The target is a DUF2917 domain-containing protein from Betaproteobacteria.

Target sequence: MELHLKAPLIALAPGEVIALDDVAGATIKPTRGTVWITEEGDTADFVLRPGERRVVQNEGRTVVQAIDCAWISIRESLPEAA

Starting minibinder sequence: SSRALLEYGVRLLRRSGSSLTVARIIIMVLEAFRGSVREAKRMLRELAKYASPYGRNLFKIAAPMIKSPRDIEEQIRDLREYLREAEEAEQ

Backbone model:
Amino acid sequence: MELHLKAPLIALAPGEVIALDDVAGATIKPTRGTVWITEEGDTADFVLRPGERRVVQNEGRTVVQAIDCAWISIRESLPEAA
Amino acid sequence: SSRALLEYGVRLLRRSGSSLTVARIIIMVLEAFRGSVREAKRMLRELAKYASPYGRNLFKIAAPMIKSPRDIEEQIRDLREYLREAEEAEQ
Repeated sequence: MELHLKAPLIALAPGEVIALDDVAGATIKPTRGTVWITEEGDTADFVLRPGERRVVQNEGRTVVQAIDCAWISIRESLPEAA
Repeated sequence: SSRALLEYGVRLLRRSGSSLTVARIIIMVLEAFRGSVREAKRMLRELAKYASPYGRNLFKIAAPMIKSPRDIEEQIRDLREYLREAEEAEQ
């Protein structure tokens, strides 16, 4: 993952799975392709298409799986709003 | 020419491996080869060989997503949107 960017773009190969820990509050947005998102402790799965986004709700592990090829951006939690 | 574009892209990759740089290079390639899906995909695959492991995956995924000239236009649009958001986040 690109550590020097606040909103890095990440490539996922077909069917590739990445796990994100401690990302509650982060926004996951598919730039291209479709992804499947599962959060630990939640029974619901979410399918996101380009133009859609999800703010991670739960602490713990969030799993993102590409249905086919995908690019996602992951934006960290916004600083406390003024 | 294709060689000039490749050499320029490689020079940019040597200076930065960030997703901002890779997105800009992909846009440049797609704009140069709007009329030829085959040539655009070939150039993306060639550039992948010169990228860092992180950037390589971005190039390698870009090529199979393009099946038609419409995909080229959509990918340019989506990458420009990403760049606006990501550049804003860096400011």

All structures and binding outcomes here come from prediction, and none has been measured.

## Tyr54→Asn

Binder Tyr54, in helix 4, forms a hydrogen bond to the backbone of target Leu9. The Tyr54→Asn variant is predicted to bind worse than the template, meaning the best design so far, which here is the starting sequence.

The variant cannot be placed reliably on the target, so its contacts are unknown. Asparagine can also form hydrogen bonds, but it is much shorter than tyrosine and probably cannot reach the same backbone. The template keeps Tyr54.

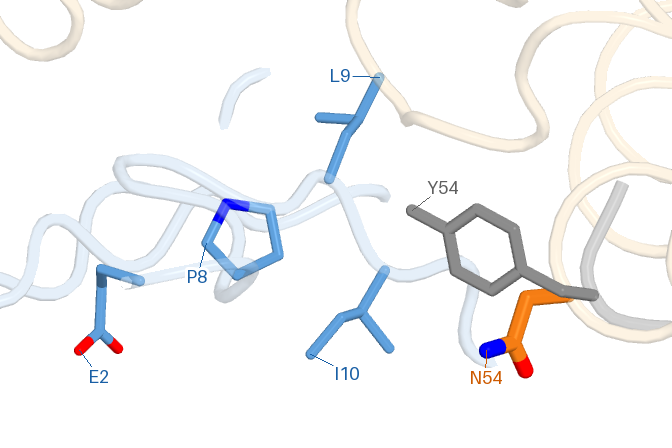
Tyr54→Asn, with the old side chain in gray, the new one in orange, and target Glu2, Pro8, Leu9 and Ile10 in blue. These views use one predicted model apiece and draw its polar contacts as dashes; a bond that most other predictions lack is treated as absent in the text.

## Glu90→Met

Near the end of helix 5, binder Glu90 rests against target Leu5 and hydrogen-bonds to the backbone of target Lys6. If the binder is given Glu90→Met, it is expected to bind the target worse.

Met90 makes no lasting contact with the target. Elsewhere, binder Leu20 and Asp78 lose their packing against target Leu5 and Arg32 respectively, and binder Tyr82 loses its hydrogen bond to the target's Leu9 backbone. Glutamate may provide a polar anchor that methionine cannot replace. The mutation is dropped.

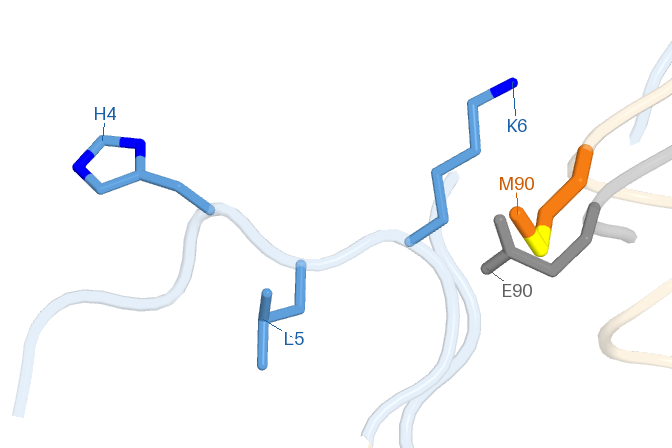
Glu90→Met beside target His4, Leu5 and Lys6.

## Ala62→Thr

Binder Ala62, in helix 4, lies against target Trp71. The variant assessed here is Ala62→Thr, and its predicted binding is weaker than the template's.

No dependable model of the complex emerges. Threonine adds a branch and a hydroxyl close to the backbone, which may crowd the tryptophan ring where alanine's methyl group fits. Ala62 stays.

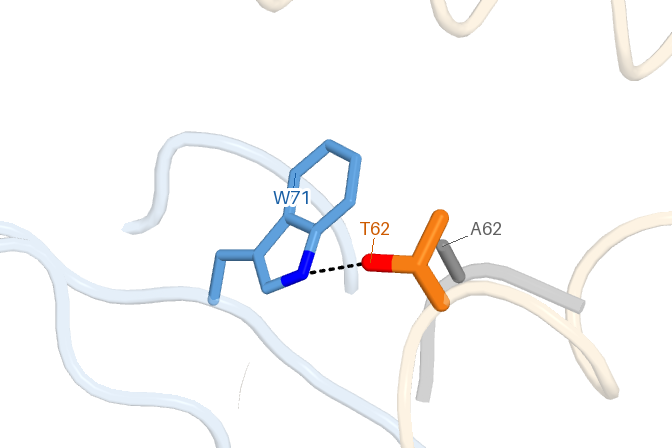
Ala62→Thr next to target Trp71.

## Tyr82→Ala

Binder Tyr82, in helix 5, hydrogen-bonds to the target backbone at Ala7 and Leu9 and nestles against target Pro8, Leu9 and Ser73. For binding to the target, Tyr82→Ala is predicted to be very harmful.

The variant's position on the target is uncertain. Alanine has neither the ring nor the hydroxyl, so the likely cause is the loss of packing and hydrogen bonding together. The template is unchanged.

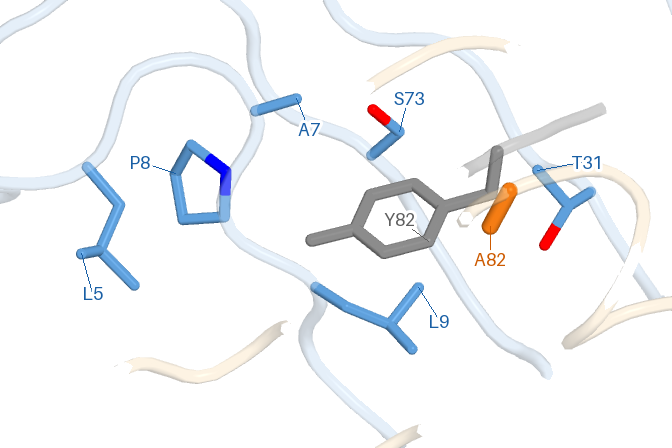
Tyr82→Ala among target residues including Ala7, Pro8, Leu9 and Ser73.

## Asp78→Ser

Binder Asp78, in helix 5, sits against target Arg32 and forms a salt bridge with it. The bottom line on Asp78→Ser is poorer predicted binding.

The prediction does not settle on a bound arrangement. Serine is neutral and cannot form a salt bridge, which suggests that a negative charge at this position helps hold the arginine. Asp78 is retained.

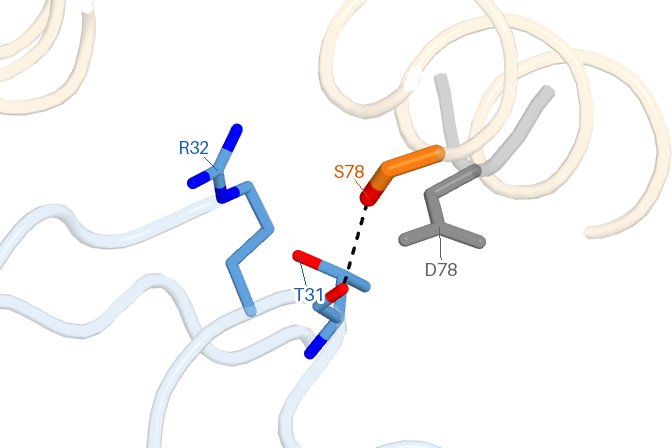
Asp78→Ser with target Thr31 and Arg32.

## Leu79→Ile

Binder Leu79 contacts target Trp71 from helix 5. For the Leu79→Ile variant, the interface with the target is computed to be weaker.

The modelled complex is too uncertain to show new contacts. Isoleucine matches leucine in size and is similarly hydrophobic, but it branches closer to the backbone, so the fit against the tryptophan may depend on shape. The template keeps Leu79.

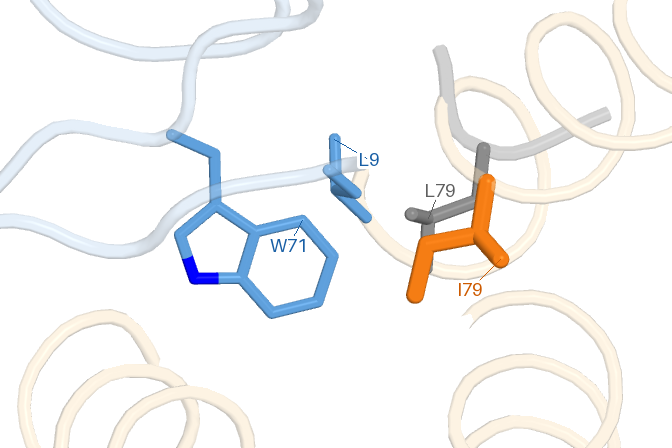
Leu79→Ile near target Leu9 and Trp71.

## Ser16→Gly

Binder Ser16 lies in a loop and has no consistent contact with the target. Given Ser16→Gly, the binder is expected to bind about as well as the template.

Gly16 does not engage the target either, which probably explains the lack of effect. Binder Glu85 gains packing against target Lys29, with no evident benefit. The mutation is not carried forward.

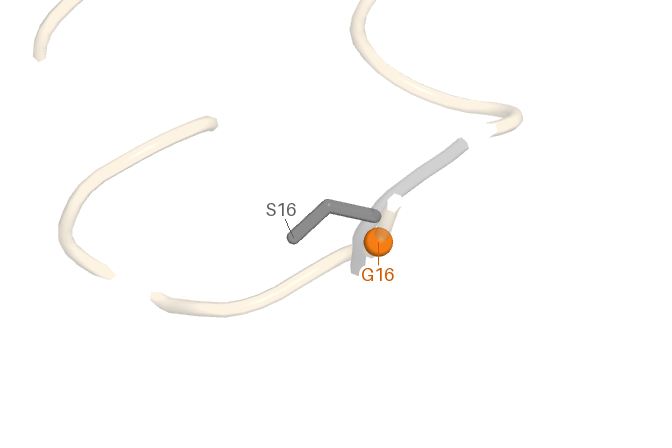
Ser16→Gly, with no target residue near enough to be drawn.

## Met65→Asp

Binder Met65, in helix 4, lies across target Arg32, Cys69, Ala70 and Trp71. Modelled binding for the Met65→Asp variant is weaker than that of the template.

No trustworthy placement is found for this variant. Aspartate could in principle pair with the arginine, but a short, charged side chain is probably a poor substitute for methionine on this largely nonpolar patch. Met65 stays.

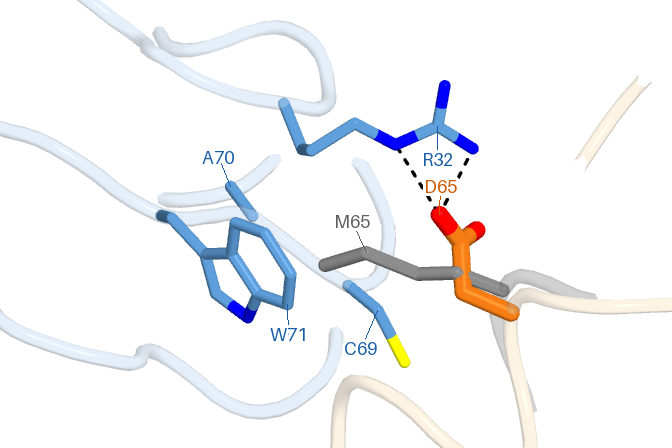
Met65→Asp with target Arg32, Cys69, Ala70 and Trp71.

## Tyr82→Trp

Binder Tyr82 combines hydrogen bonds to the target's Ala7 and Leu9 backbone with packing against target Pro8, Leu9 and Ser73. For binding to the target, Tyr82→Trp is computed to be harmful.

How this variant would sit on the target is unresolved. Tryptophan is aromatic, but it is bulkier and lacks the hydroxyl. The predicted loss is smaller than with alanine, suggesting that a ring helps but that the site favors tyrosine's particular shape and hydrogen bonding. Tyr82 is retained.

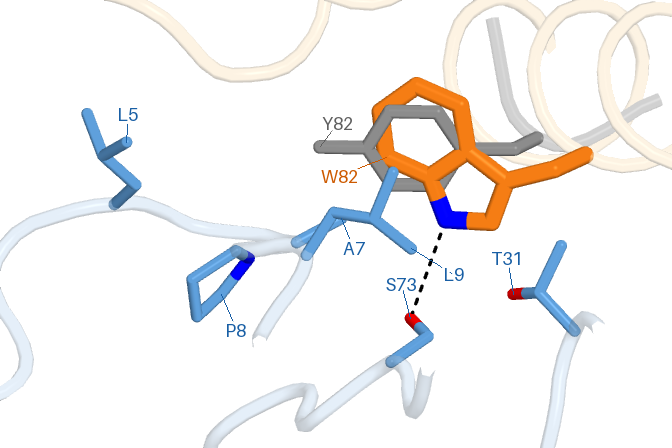
Tyr82→Trp among target residues including Ala7, Pro8, Leu9 and Ser73.

## Ala86→Lys

Binder Ala86, in helix 5, only grazes target Ala7. The bottom line on Ala86→Lys is much poorer predicted binding.

There is no reliable bound structure to explain the result. A long lysine may not fit here, and its positive charge may be repelled by nearby target Arg75. A residue with little contact can still have little freedom to change. The mutation is dropped.

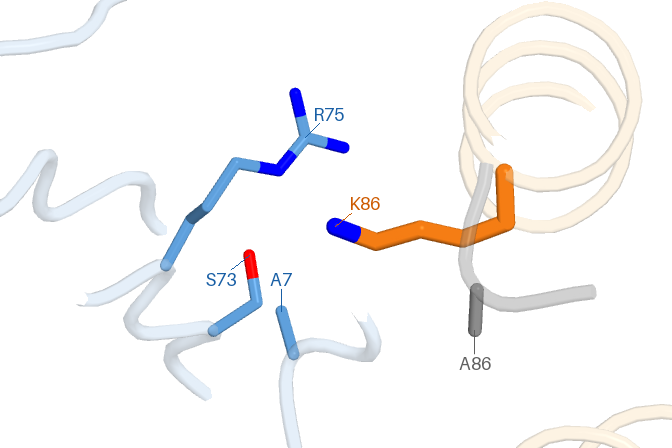
Ala86→Lys near target Ala7, Ser73 and Arg75.

## Ile61→Val

Binder Ile61, in helix 4, touches target Ala11, Leu12, Ala13, Cys69 and Trp71. For the Ile61→Val variant, the interface with the target is predicted to be far stronger.

Val61 keeps only the contacts with target Ala11 and Cys69, and binder Met65 no longer touches target Ala70. These losses do not explain the gain. One possibility is that valine, smaller by one carbon but still hydrophobic, lets the helix seat with less strain. This variant becomes the template.

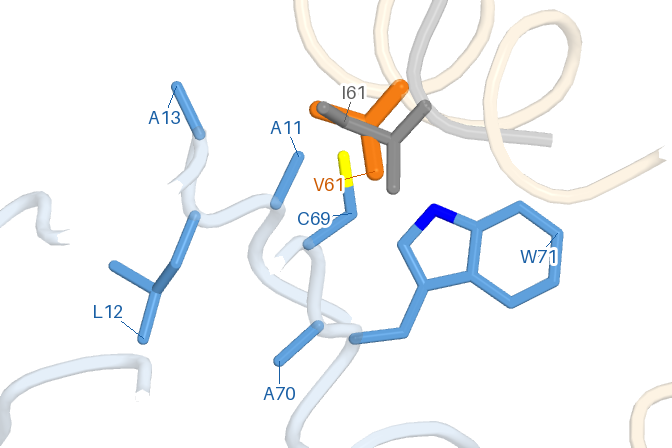
Ile61→Val with target Ala11, Leu12, Ala13, Cys69, Ala70 and Trp71.

## Tyr54→Asn on the Val61 template

In the new template, binder Tyr54 leans on target Leu3 and Leu9 and hydrogen-bonds to the Leu9 backbone. If this binder is given Tyr54→Asn, it is expected to bind worse.

Asn54 has no persistent contact with the target. This supports the idea that asparagine is too short, and it agrees with the outcome on the starting sequence. Tyr54 stays.

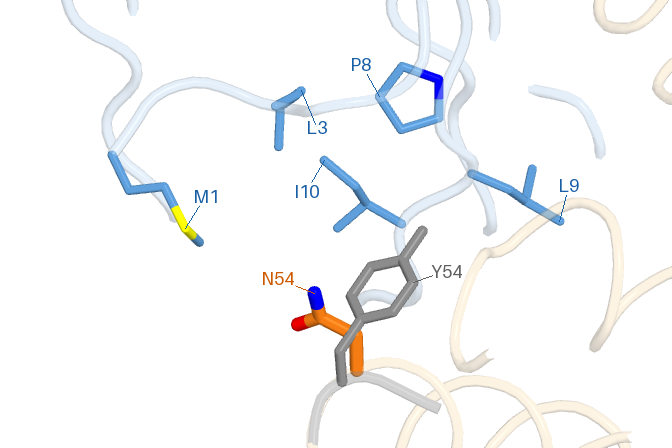
Tyr54→Asn with target Met1, Leu3, Pro8, Leu9 and Ile10.

## Met65→Asp on the Val61 template

Binder Met65 now contacts target Arg32, Cys69 and Trp71. The variant assessed is Met65→Asp, and its computed binding is far weaker than the template's.

Again the binder cannot be positioned with any certainty. The loss in both backgrounds suggests that this patch needs a long nonpolar side chain, despite the arginine at hand. The template is unchanged.

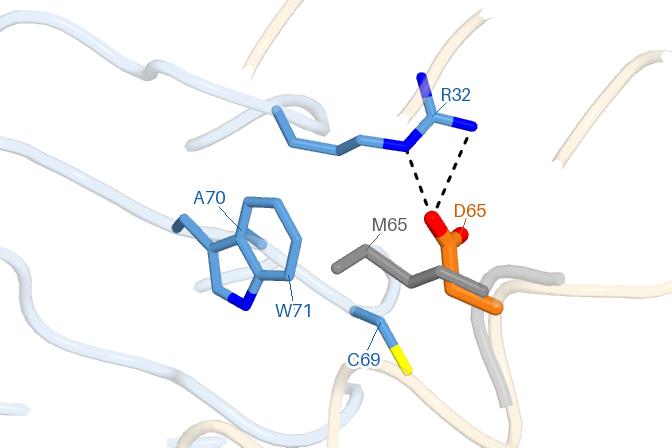
Met65→Asp beside target Arg32, Cys69, Ala70 and Trp71.

## Glu90→Met on the Val61 template

Binder Glu90 still touches target Leu5 and hydrogen-bonds to the target's Lys6 backbone. For binding to the target, Glu90→Met is predicted to be very harmful.

Met90 merely brushes target Lys6. Binder Met65 gains contact with target Ala70, while binder Tyr82 shifts its packing from target Pro8 to Ala7 and loses its hydrogen bond to the Leu9 backbone. That bond is lost with Met90 in both backgrounds, so Glu90 may help keep helix 5 aligned. Glu90 is retained.

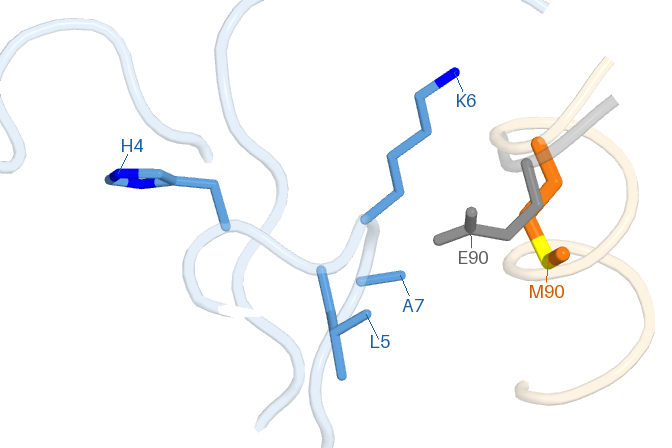
Glu90→Met near target His4, Leu5, Lys6 and Ala7.

## Pro64→Met

Binder Pro64, in helix 4, sits against target Cys69. The bottom line on Pro64→Met is much poorer modelled binding.

Met64 still touches target Cys69, and binder Met65 gains contact with target Ala70. Farther away, binder Ile26 and Glu90 lose their packing against target Trp71 and Leu5 respectively, and binder Tyr82 loses its hydrogen bond to the target's Leu9 backbone. Proline may set a local helix shape on which distant contacts depend. The template keeps Pro64.

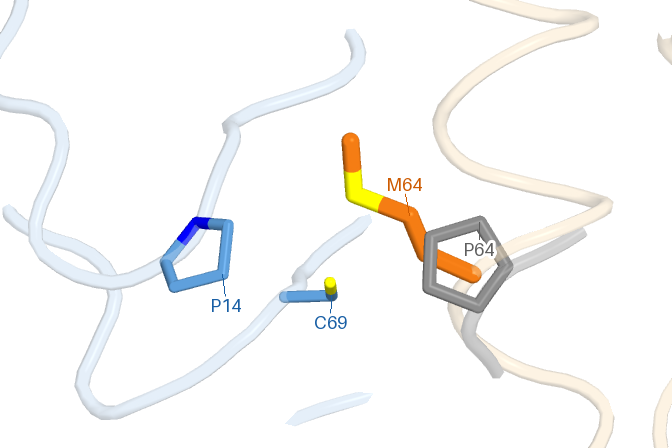
Pro64→Met next to target Pro14 and Cys69.

## Glu74→Ser

In the template, binder Glu74 of helix 5 forms a salt bridge with target Arg32. For the Glu74→Ser variant, the interface with the target is predicted to be stronger.

Ser74 hydrogen-bonds to target Arg32 through both its backbone and its side chain, while binder Asp78 has a salt bridge to the same arginine. With that charge already paired, a small polar residue may hold the arginine better than another acid does. This variant becomes the template.

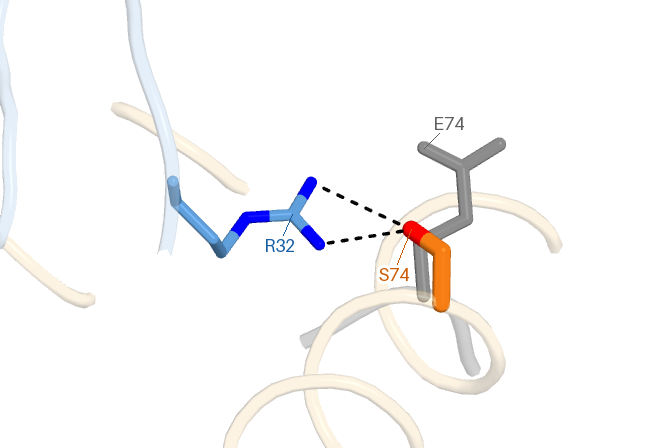
Glu74→Ser beside target Arg32.

## The resulting design

The best design overall carries Ile61→Val/Glu74→Ser and is predicted to bind far better than the starting sequence, with a confidently modelled interface.

Final sequence: SSRALLEYGVRLLRRSGSSLTVARIIIMVLEAFRGSVREAKRMLRELAKYASPYGRNLFKVAAPMIKSPRDIESQIRDLREYLREAEEAEQ

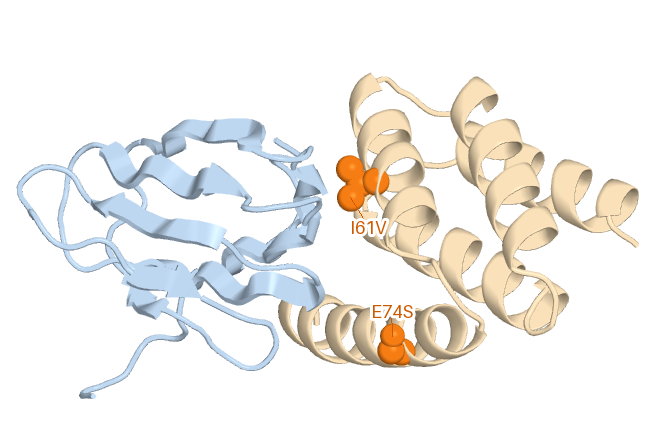
The whole final complex, with the target in pale blue, the binder in pale orange and the side chains of Ile61→Val/Glu74→Ser as orange spheres.

## What the target wants from a binder

The predictions favor a closely fitted nonpolar surface over target Ala11, Cys69 and Trp71, supplied by binder Ile26, Leu58, Val61, Ala62, Pro64, Met65 and Leu79. Shape appears to matter more than bulk: valine is preferred to isoleucine at 61, alanine to threonine at 62, proline to methionine at 64, and leucine to isoleucine at 79.

Along target Leu5 to Leu9, they favor side chains that can both pack and hydrogen-bond to the backbone, namely binder Tyr54, Tyr82 and Glu90. Binder Ser18, Ser19 and Leu20 also contact this stretch but are untested.

At target Arg32, the favored pairing is an acid at binder position 78 and a small polar serine at 74. Binder Glu81 and Glu85, also untested, form salt bridges with target Lys29, and Glu85 reaches target Arg53 as well.

The predictions argue against shortening either of these tyrosines, enlarging binder Tyr82 to tryptophan, removing the acid at binder position 78 or 90, introducing aspartate at 65, or placing a long, positive side chain at 86.